The starting design is a nanobody against a DUF3568 family protein from the Bacteroidota/Chlorobiota group.

Target: MMTIDKPGKSKQELLNSLEKLKTDFAKEISEYDVKLSPITDGYNLKGSKKIVFIEFSVDVNIQAEEGKYVINYTSKNVPQGQIDKAMVKVKEVLDKC

Starting nanobody: QVQLQESGGGLVQAGSSLRLACAATGSIFDIFLMGWYRQAPGKQRGMVAIIVSEDNTYYADSVKGRFTISRDNAKNTVYLQMNSLKPEDTATYYCHAVTGDILELPREDEDYWGQGTQVTVSS

A model of the two together, with the target as the first chain:
Amino acid sequence: MMTIDKPGKSKQELLNSLEKLKTDFAKEISEYDVKLSPITDGYNLKGSKKIVFIEFSVDVNIQAEEGKYVINYTSKNVPQGQIDKAMVKVKEVLDKC
Amino acid sequence: QVQLQESGGGLVQAGSSLRLACAATGSIFDIFLMGWYRQAPGKQRGMVAIIVSEDNTYYADSVKGRFTISRDNAKNTVYLQMNSLKPEDTATYYCHAVTGDILELPREDEDYWGQGTQVTVSS
Repeated sequence: MMTIDKPGKSKQELLNSLEKLKTDFAKEISEYDVKLSPITDGYNLKGSKKIVFIEFSVDVNIQAEEGKYVINYTSKNVPQGQIDKAMVKVKEVLDKC
Repeated sequence: QVQLQESGGGLVQAGSSLRLACAATGSIFDIFLMGWYRQAPGKQRGMVAIIVSEDNTYYADSVKGRFTISRDNAKNTVYLQMNSLKPEDTATYYCHAVTGDILELPREDEDYWGQGTQVTVSS
């Protein structure tokens, strides 16, 4: 679990920002092999890939609460270094909105 | 780009051991898995062993119990310890790596292969 503090922002403001991100990056999302689905107070993103006979996958929830984003993820077989790199990128994007 | 350099092949008698090494350089943080494949003359290249992590390894049935794949993360090197070698293990052994980035899709996985190292097991 990772949290991103947004002091002074309401839950609704943060939900609106997530929707704007989804809309602004709709083309990029469609180009990735990632399934995006709405969930309570946010979005779920799922990606998977089979290499040889081995499945690699990641499942991420991004949810808004009063004054913060909450990110939860699970993964299968993905190297931790790639997970860490991905979480840094997520934080950079969400810090700005 | 990943470069793979194999070493450790040679000519040995049946029952002997050899240890192959494969050093990876370049964009090593993009590697999802590494492994060893082998090809004897007139046969298709076949999987010998794959390593995803120290706790996640796979072996061909013909080598299970005799071969061990391992990784030294500090050296970015994968090893194949080959014990109780048989003449049927005679082949060119190739190091293999598959790269990708879960954040920079869509793109195809990229396979990288070493040049191969010969293992010959005599009776």

Numbering runs sequentially along each chain, without an antibody scheme. Every structure and binding outcome here is computed, not measured.

The nanobody's CDR1, CDR2 and framework Met47 cover a hydrophobic target patch: Ile51, Val52, Phe53, Ile54 and Phe56. CDR3 reaches target Tyr32, Lys49 and the helix carrying Gln82 and Lys85. Each variant is compared with the baseline, the best design so far, and only improvements carry forward.

## Variant 1

Q: Binder Phe32 packs against target Ile51, Phe56, Pro79 and Gln82, Ile50 against Val52 and Phe53, and Leu105 and Pro106 against Tyr32. What do F32G, I50L, L105Y and P106L do?

A: The variant ranks lower and has no reliable pose. Stripping away the Phe32 ring may contribute.

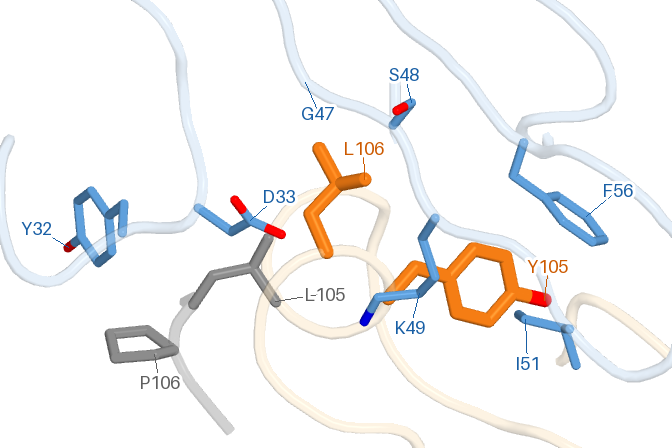
L105Y and P106L overlaid on the earlier pose near target Tyr32 and Lys49, with old side chains gray, new ones orange and the target blue. Each close-up shows one of several predicted models, with close polar atoms joined by dashes; the text counts only contacts that most of the models share.

## Variant 2

Q: Binder Gly100 makes a backbone hydrogen bond with target Gln82. What about G100L together with F32L?

A: This is a better predicted binder and becomes the baseline. Leu100 keeps the bond, while Leu32 touches only target Phe56 and Pro79. Binder Ile102, Leu103 and Arg107 gain contacts, so a better-seated CDR3 may outweigh the smaller side chain at 32.

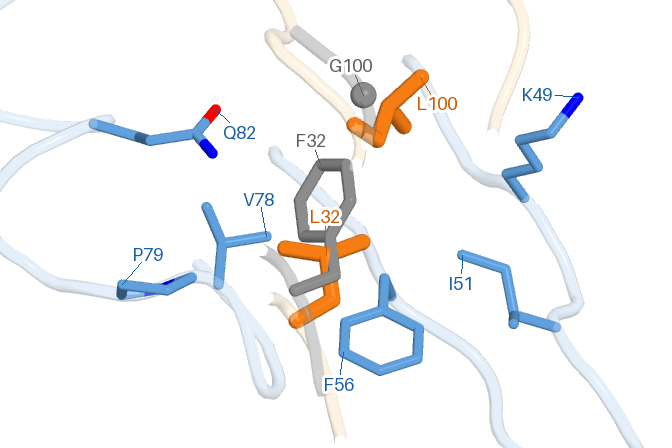
F32L and G100L with target Phe56, Pro79 and Gln82.

## Variant 3

Q: Binder Leu33 touches target Phe56, Ile102 meets Gln82, Leu105 meets Glu31 and Tyr32, and Asp109 pairs with Lys49. How do L33I, I102T, L105I and D109R fare?

A: They rank worse. Ile33 adds target Ile51 and Val52, but Thr102 loses packing and Arg109 abandons Lys49, plausibly through charge repulsion.

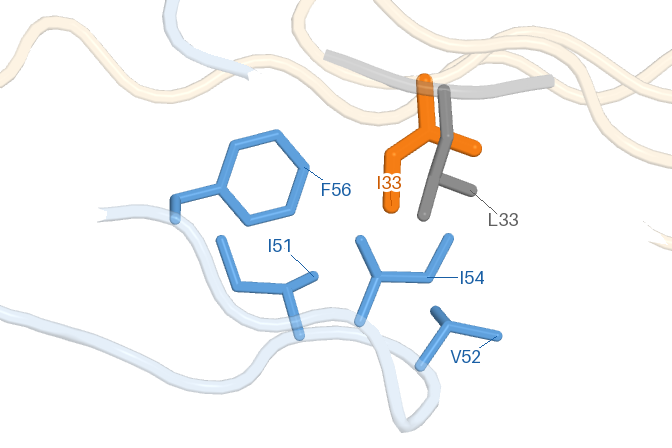
L33I with target Ile51, Val52 and Phe56.

## Variant 4

Q: Binder Asp30 grazes target Gln82, Glu104 grazes Tyr32, Pro106 has no steady partner, and Asp109 pairs with Lys49. What follows D30N, E104H, P106G and D109P?

A: The variant ranks higher and is the new baseline. Pro109 packs against target Lys49 and Ile51, His104 against Tyr32, and binder Phe29 settles onto Gly81, Gln82 and Lys85. This packing seems to repay the lost salt bridge.

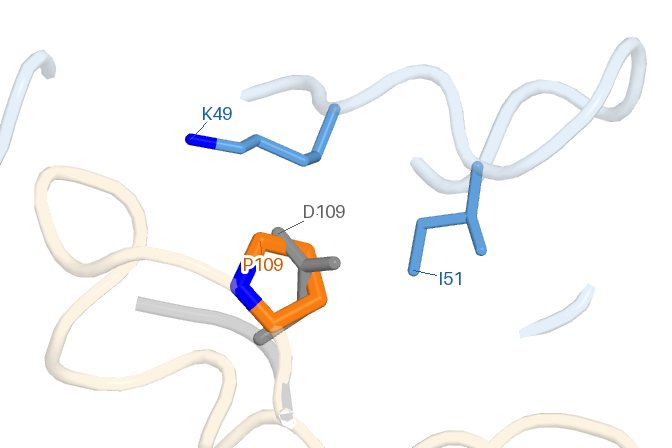
D109P with target Lys49 and Ile51.

## Variant 5

Q: Binder Val52 touches target Ile54, Phe56 and Asn77, Leu100 touches Lys49, Leu103 touches Ala86, and Gly106 skims Tyr32. What comes of V52L, L100Y, L103F and G106L?

A: The result is a far poorer predicted binder. Both new rings add contacts, but binder Leu33, Ile102 and His104 lose some. Extra CDR3 bulk may displace its neighbours.

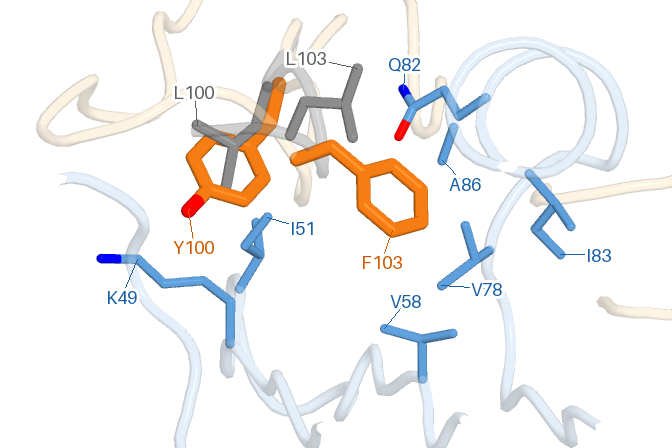
L103F and L100Y with target Lys49, Ile51, Val58 and Ala86.

## Variant 6

Q: Binder Leu33 contacts target Ile51 and Phe56, Leu103 contacts Ala86, His104 contacts Tyr32, and Leu105 lies along Gly47 to Lys49. How do L33Y, L103D, H104I and L105N compare?

A: They rank far lower. Tyr33 adds target Ile54 and Asp103 pairs with Lys85 and Lys89, but Ile104 and Asn105 disengage, which probably costs more.

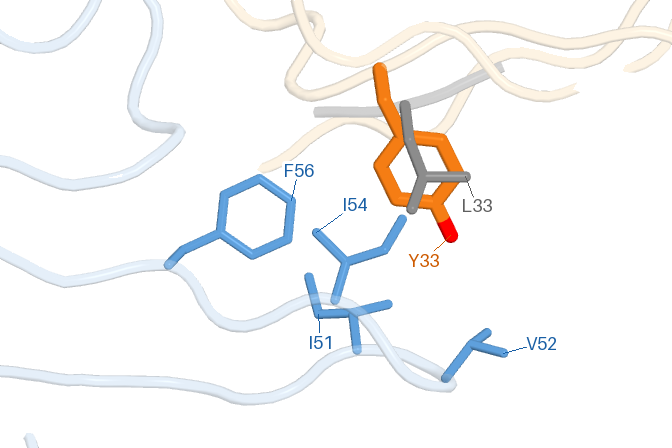
L33Y with target Ile51, Ile54 and Phe56.

## Variant 7

Q: Binder Asn30 grazes target Gln82, while Leu100, Leu105 and Pro109 all meet Lys49. What happens with N30D, L100F, L105P and P109E?

A: The variant ranks far worse. Asp30 and Glu109 form salt bridges with target Lys85 and Lys49, yet binder Phe29 leaves the helix and Pro105 loses the backbone bond to Lys49. Exposed charge pairs seem poor compensation.

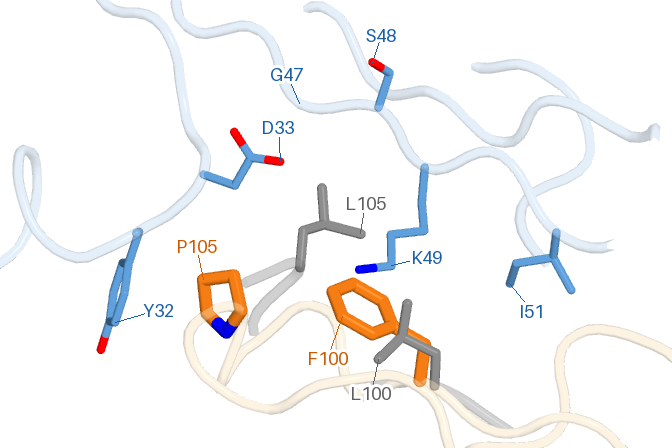
L105P and L100F with target Tyr32 and Lys49.

## Variant 8

Q: Binder Asp101 pairs with target Lys85, Ile102 packs against Val78 and Gln82, Leu103 against Ala86, and Pro109 against Lys49 and Ile51. What about D101I, I102R, L103R and P109L?

A: This is a much poorer predicted binder, with no dependable pose. Removing an acid and adding arginines near target lysines may cause repulsion.

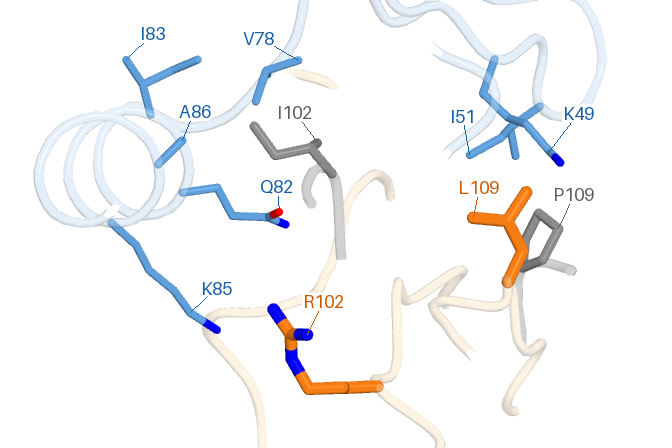
I102R and P109L overlaid on the earlier pose near target Lys49, Gln82 and Lys85.

## Variant 9

Q: Binder Asn30 and Ile31 skim target Gln82 and Pro79, while Leu33 and Pro109 share Ile51. Where do N30S, I31K, L33F and P109A rank?

A: They rank far lower. Phe33 adds target Val52, but Ala109 loses Lys49 and binder Phe29 packs less against the helix, perhaps loosening both contact sites.

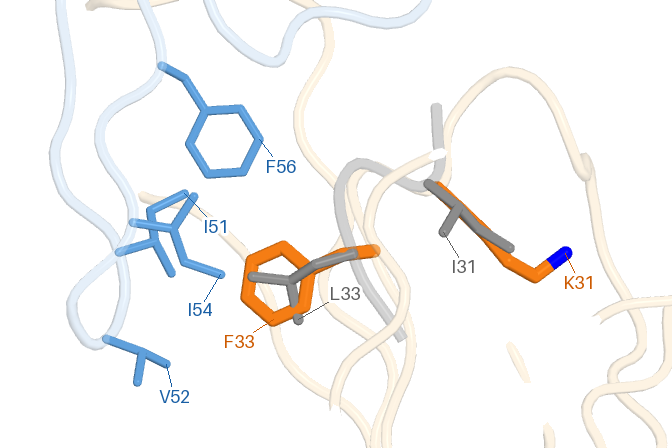
L33F and I31K with target Ile51, Val52 and Phe56.

## Variant 10

Q: Binder Asn30 grazes target Gln82, Asn56 hydrogen-bonds to Asn77, Leu103 touches Ala86, and Arg107 makes a backbone bond with Lys49. What do N30H, N56G, L103E and R107N change?

A: The ranking is about level, so the baseline stays. Glu103 keeps target Ala86 while pairing with Lys85 and Lys89, and His30 packs against Gln82. These gains may offset the bond Gly56 loses.

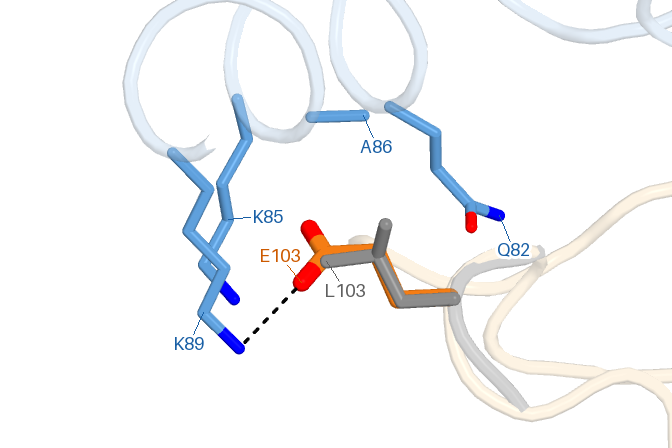
L103E with target Lys85, Ala86 and Lys89.

## Variant 11

Q: Binder Ile28 and Glu54 lack steady partners, while Leu32 and Val52 share target Phe56. How do I28T, L32F, V52L and E54N fare?

A: The variant ranks better and becomes the baseline. Phe32 spans target Ile51, Phe56, Val78, Pro79 and Gln82, and Asn54 takes over the Asn77 bond from binder Asn56. Leu52 keeps the same partners, and Thr28 stays free. Broader packing by the ring plausibly helps, though no replacement is isolated.

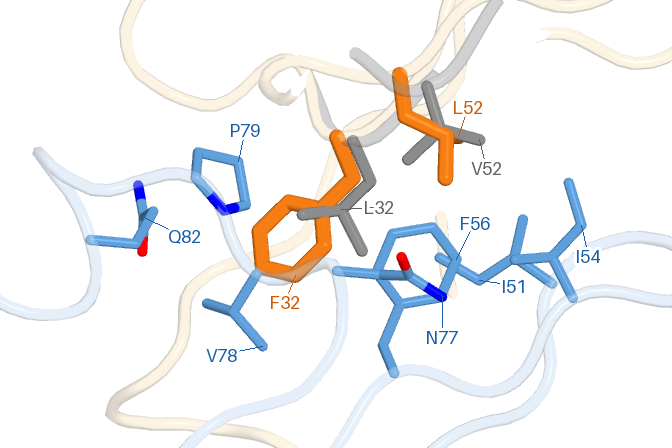
L32F and V52L with target Ile51, Phe56, Val78 and Pro79.

## Variant 12

Q: Binder Phe32 and Ile50 cover the hydrophobic patch, while Leu100 and Leu105 meet target Lys49. What follows F32G, I50V, L100D and L105F?

A: Far poorer predicted binding follows. Asp100 pairs with target Lys49 and Phe105 packs widely, but Gly32 and Val50 uncover much of the patch, the likely cost.

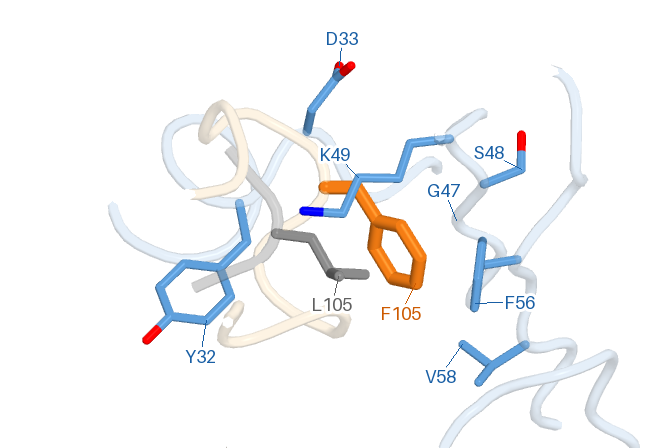
L105F with target Tyr32, Gly47, Lys49 and Val58.

## Variant 13

Q: Binder Thr28 is free, Phe32 reaches target Val78 and Gln82, Asn54 bonds to Asn77, and Leu100 touches Lys49. What about T28I, F32I, N54D and L100F?

A: The variant ranks lower. Phe100 adds target Ile51, but Ile32 misses Val78 and Gln82, and Asp54 loses the Asn77 bond. Those losses probably dominate.

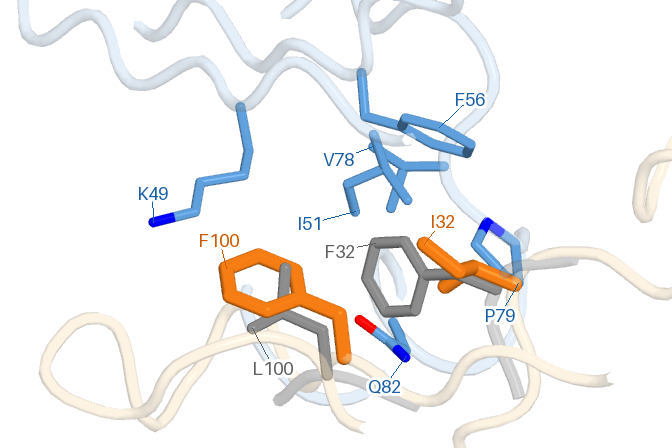
F32I and L100F with target Lys49, Ile51 and Phe56.

## Variant 14

Q: Binder Leu52 packs against target Ile54, Phe56 and Asn77, and Tyr58 against Phe53 and Ile54. How do L52I and Y58R compare?

A: They rank far worse. Ile52 keeps its partners and adds target Pro79, but Arg58 and binder Met47 both lose Phe53. A charged side chain probably covers this hydrophobic loop poorly.

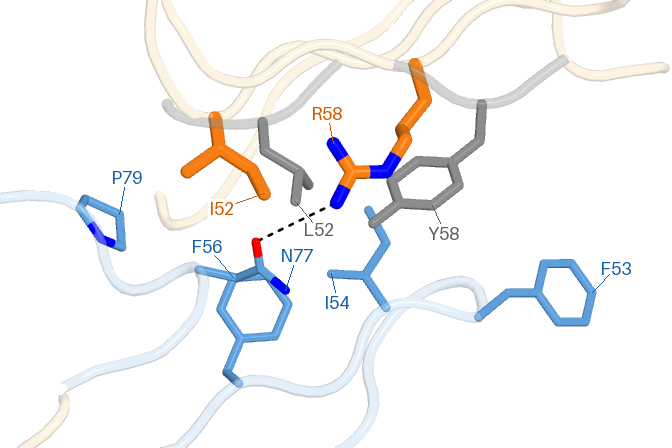
L52I and Y58R with target Phe53, Ile54 and Phe56.

## Variant 15

Q: Binder Phe32 spans the patch, Asn54 bonds to target Asn77, and Leu100 and Arg107 meet Lys49. What do F32L, N54D, L100F and R107K do?

A: They give a far poorer predicted binder. Leu32 retains only target Phe56 and Pro79, while Asp54 and Lys107 lose hydrogen bonds. F32L also appears in the improved variant 2, so its effect may depend on the accompanying replacements.

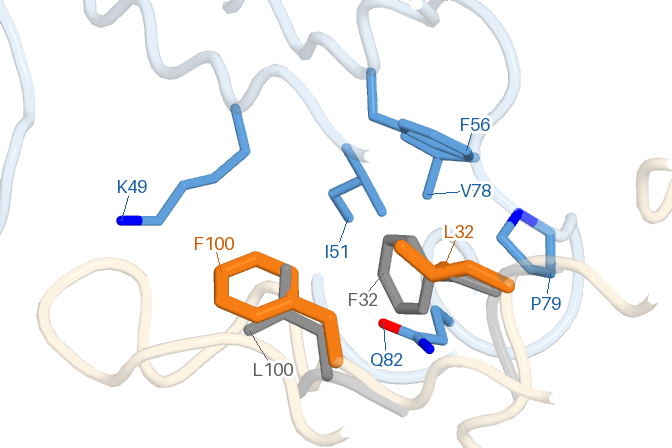
F32L and L100F with target Lys49, Phe56 and Pro79.

## Variant 16

Q: Binder Ile50 touches target Val52 to Ile54, and Ile102, Leu105 and Gly106 make backbone bonds with Gln82, Lys49 and Tyr32, respectively. What comes of I50F, I102Y, L105Q and G106Y?

A: The variant ranks far lower and lacks a trustworthy pose. The added rings may crowd the interface, but no contacts confirm this.

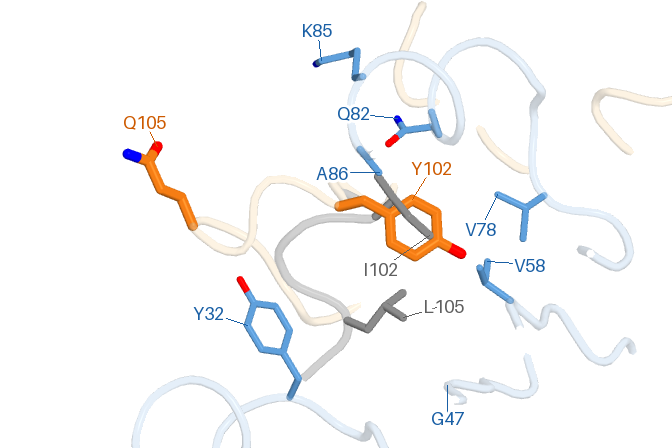
I102Y and L105Q near target Tyr32, Gly47, Gln82 and Ala86.

## Variant 17

Q: Binder Phe29 lies on the target helix, Leu52 touches Phe56, Asn56 grazes Asn77, and Tyr58 covers Phe53. How do F29Y, L52V, N56S and Y58I fare?

A: They rank much worse. Tyr29 loses target Gly81, Val52 loses Phe56, Ser56 disengages and Ile58 loses Phe53. The smaller CDR2 side chains probably leave the patch underfilled.

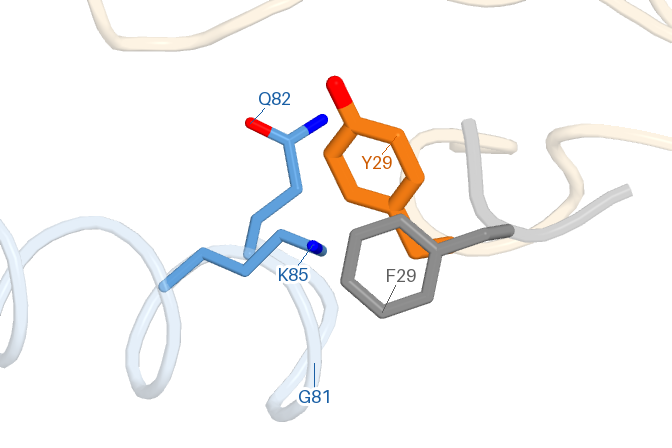
F29Y with target Gly81, Gln82 and Lys85.

## Variant 18

Q: Binder Ile50 and Tyr58 share target Phe53, Asp101 pairs with Lys85, and Arg107 bonds to Lys49. What about I50V, Y58F, D101E and R107S?

A: This is a far poorer predicted binder. Phe58 and Glu101 preserve their contacts, so suspicion falls on Val50, which nearly leaves the patch, and Ser107, which loses its bond.

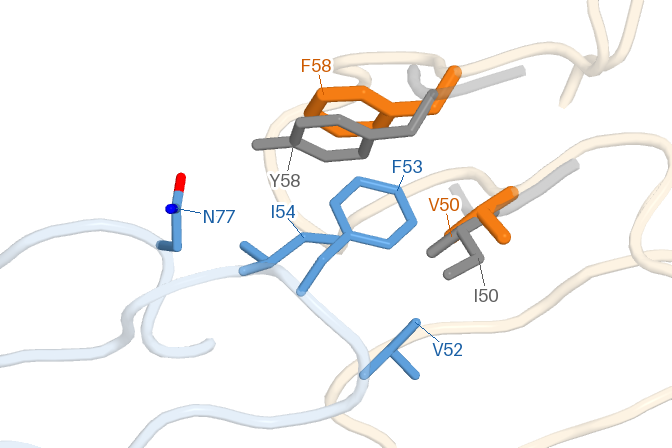
Y58F and I50V with target Val52, Phe53 and Ile54.

## Variant 19

Q: Binder Phe29 rests on the target helix, Leu33 on Ile51 and Phe56, Ser53 on Pro79, and Pro109 on Lys49. Where do F29L, L33Y, S53I and P109G rank?

A: They rank far lower. No reliable pose emerges, so contacts cannot explain why.

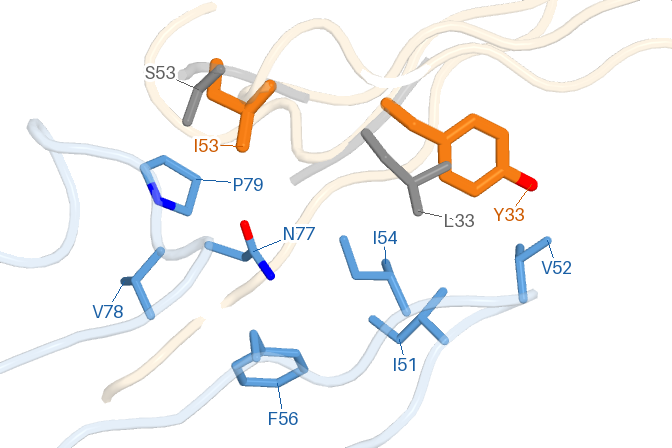
L33Y and S53I overlaid on the earlier pose near target Ile51, Phe56 and Pro79.

## What the predictions favor

Variant 11 is the best design, ranking far above the start with a confidently predicted interface. It carries I28T, D30N, V52L, E54N, G100L, E104H, P106G and D109P, with Phe32 restored.

Final nanobody: QVQLQESGGGLVQAGSSLRLACAATGSTFNIFLMGWYRQAPGKQRGMVAIILSNDNTYYADSVKGRFTISRDNAKNTVYLQMNSLKPEDTATYYCHAVTLDILHLGREPEDYWGQGTQVTVSS

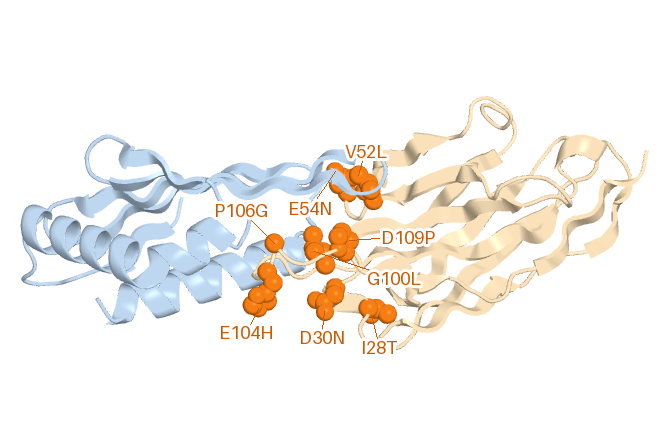
The final complex, with the target pale blue, the binder pale orange and side chains differing from the start as orange spheres.

Because replacements come in groups, single-position preferences remain inferences. The predictions favor hydrophobic cover of the target's Ile51 to Phe56 patch: rings at binder 32 and 58, with aliphatic Leu33, Ile50 and Leu52. The target helix suits binder Phe29 and Ile102 packing against Gln82, an acid at 101 facing Lys85, and leucine or possibly glutamate at 103. Binder Asn54 supplies a hydrogen bond to target Asn77. Around target Lys49 and Tyr32, the models favor packing by Leu100 and Pro109 and backbone bonds from Leu105, Gly106 and Arg107.

They disfavor glycine at binder 32, shrinking Ile50, removing the ring at 58, adding rings at 33 or 100, placing new positive charges beside target lysines, and trading away packing for exposed salt bridges.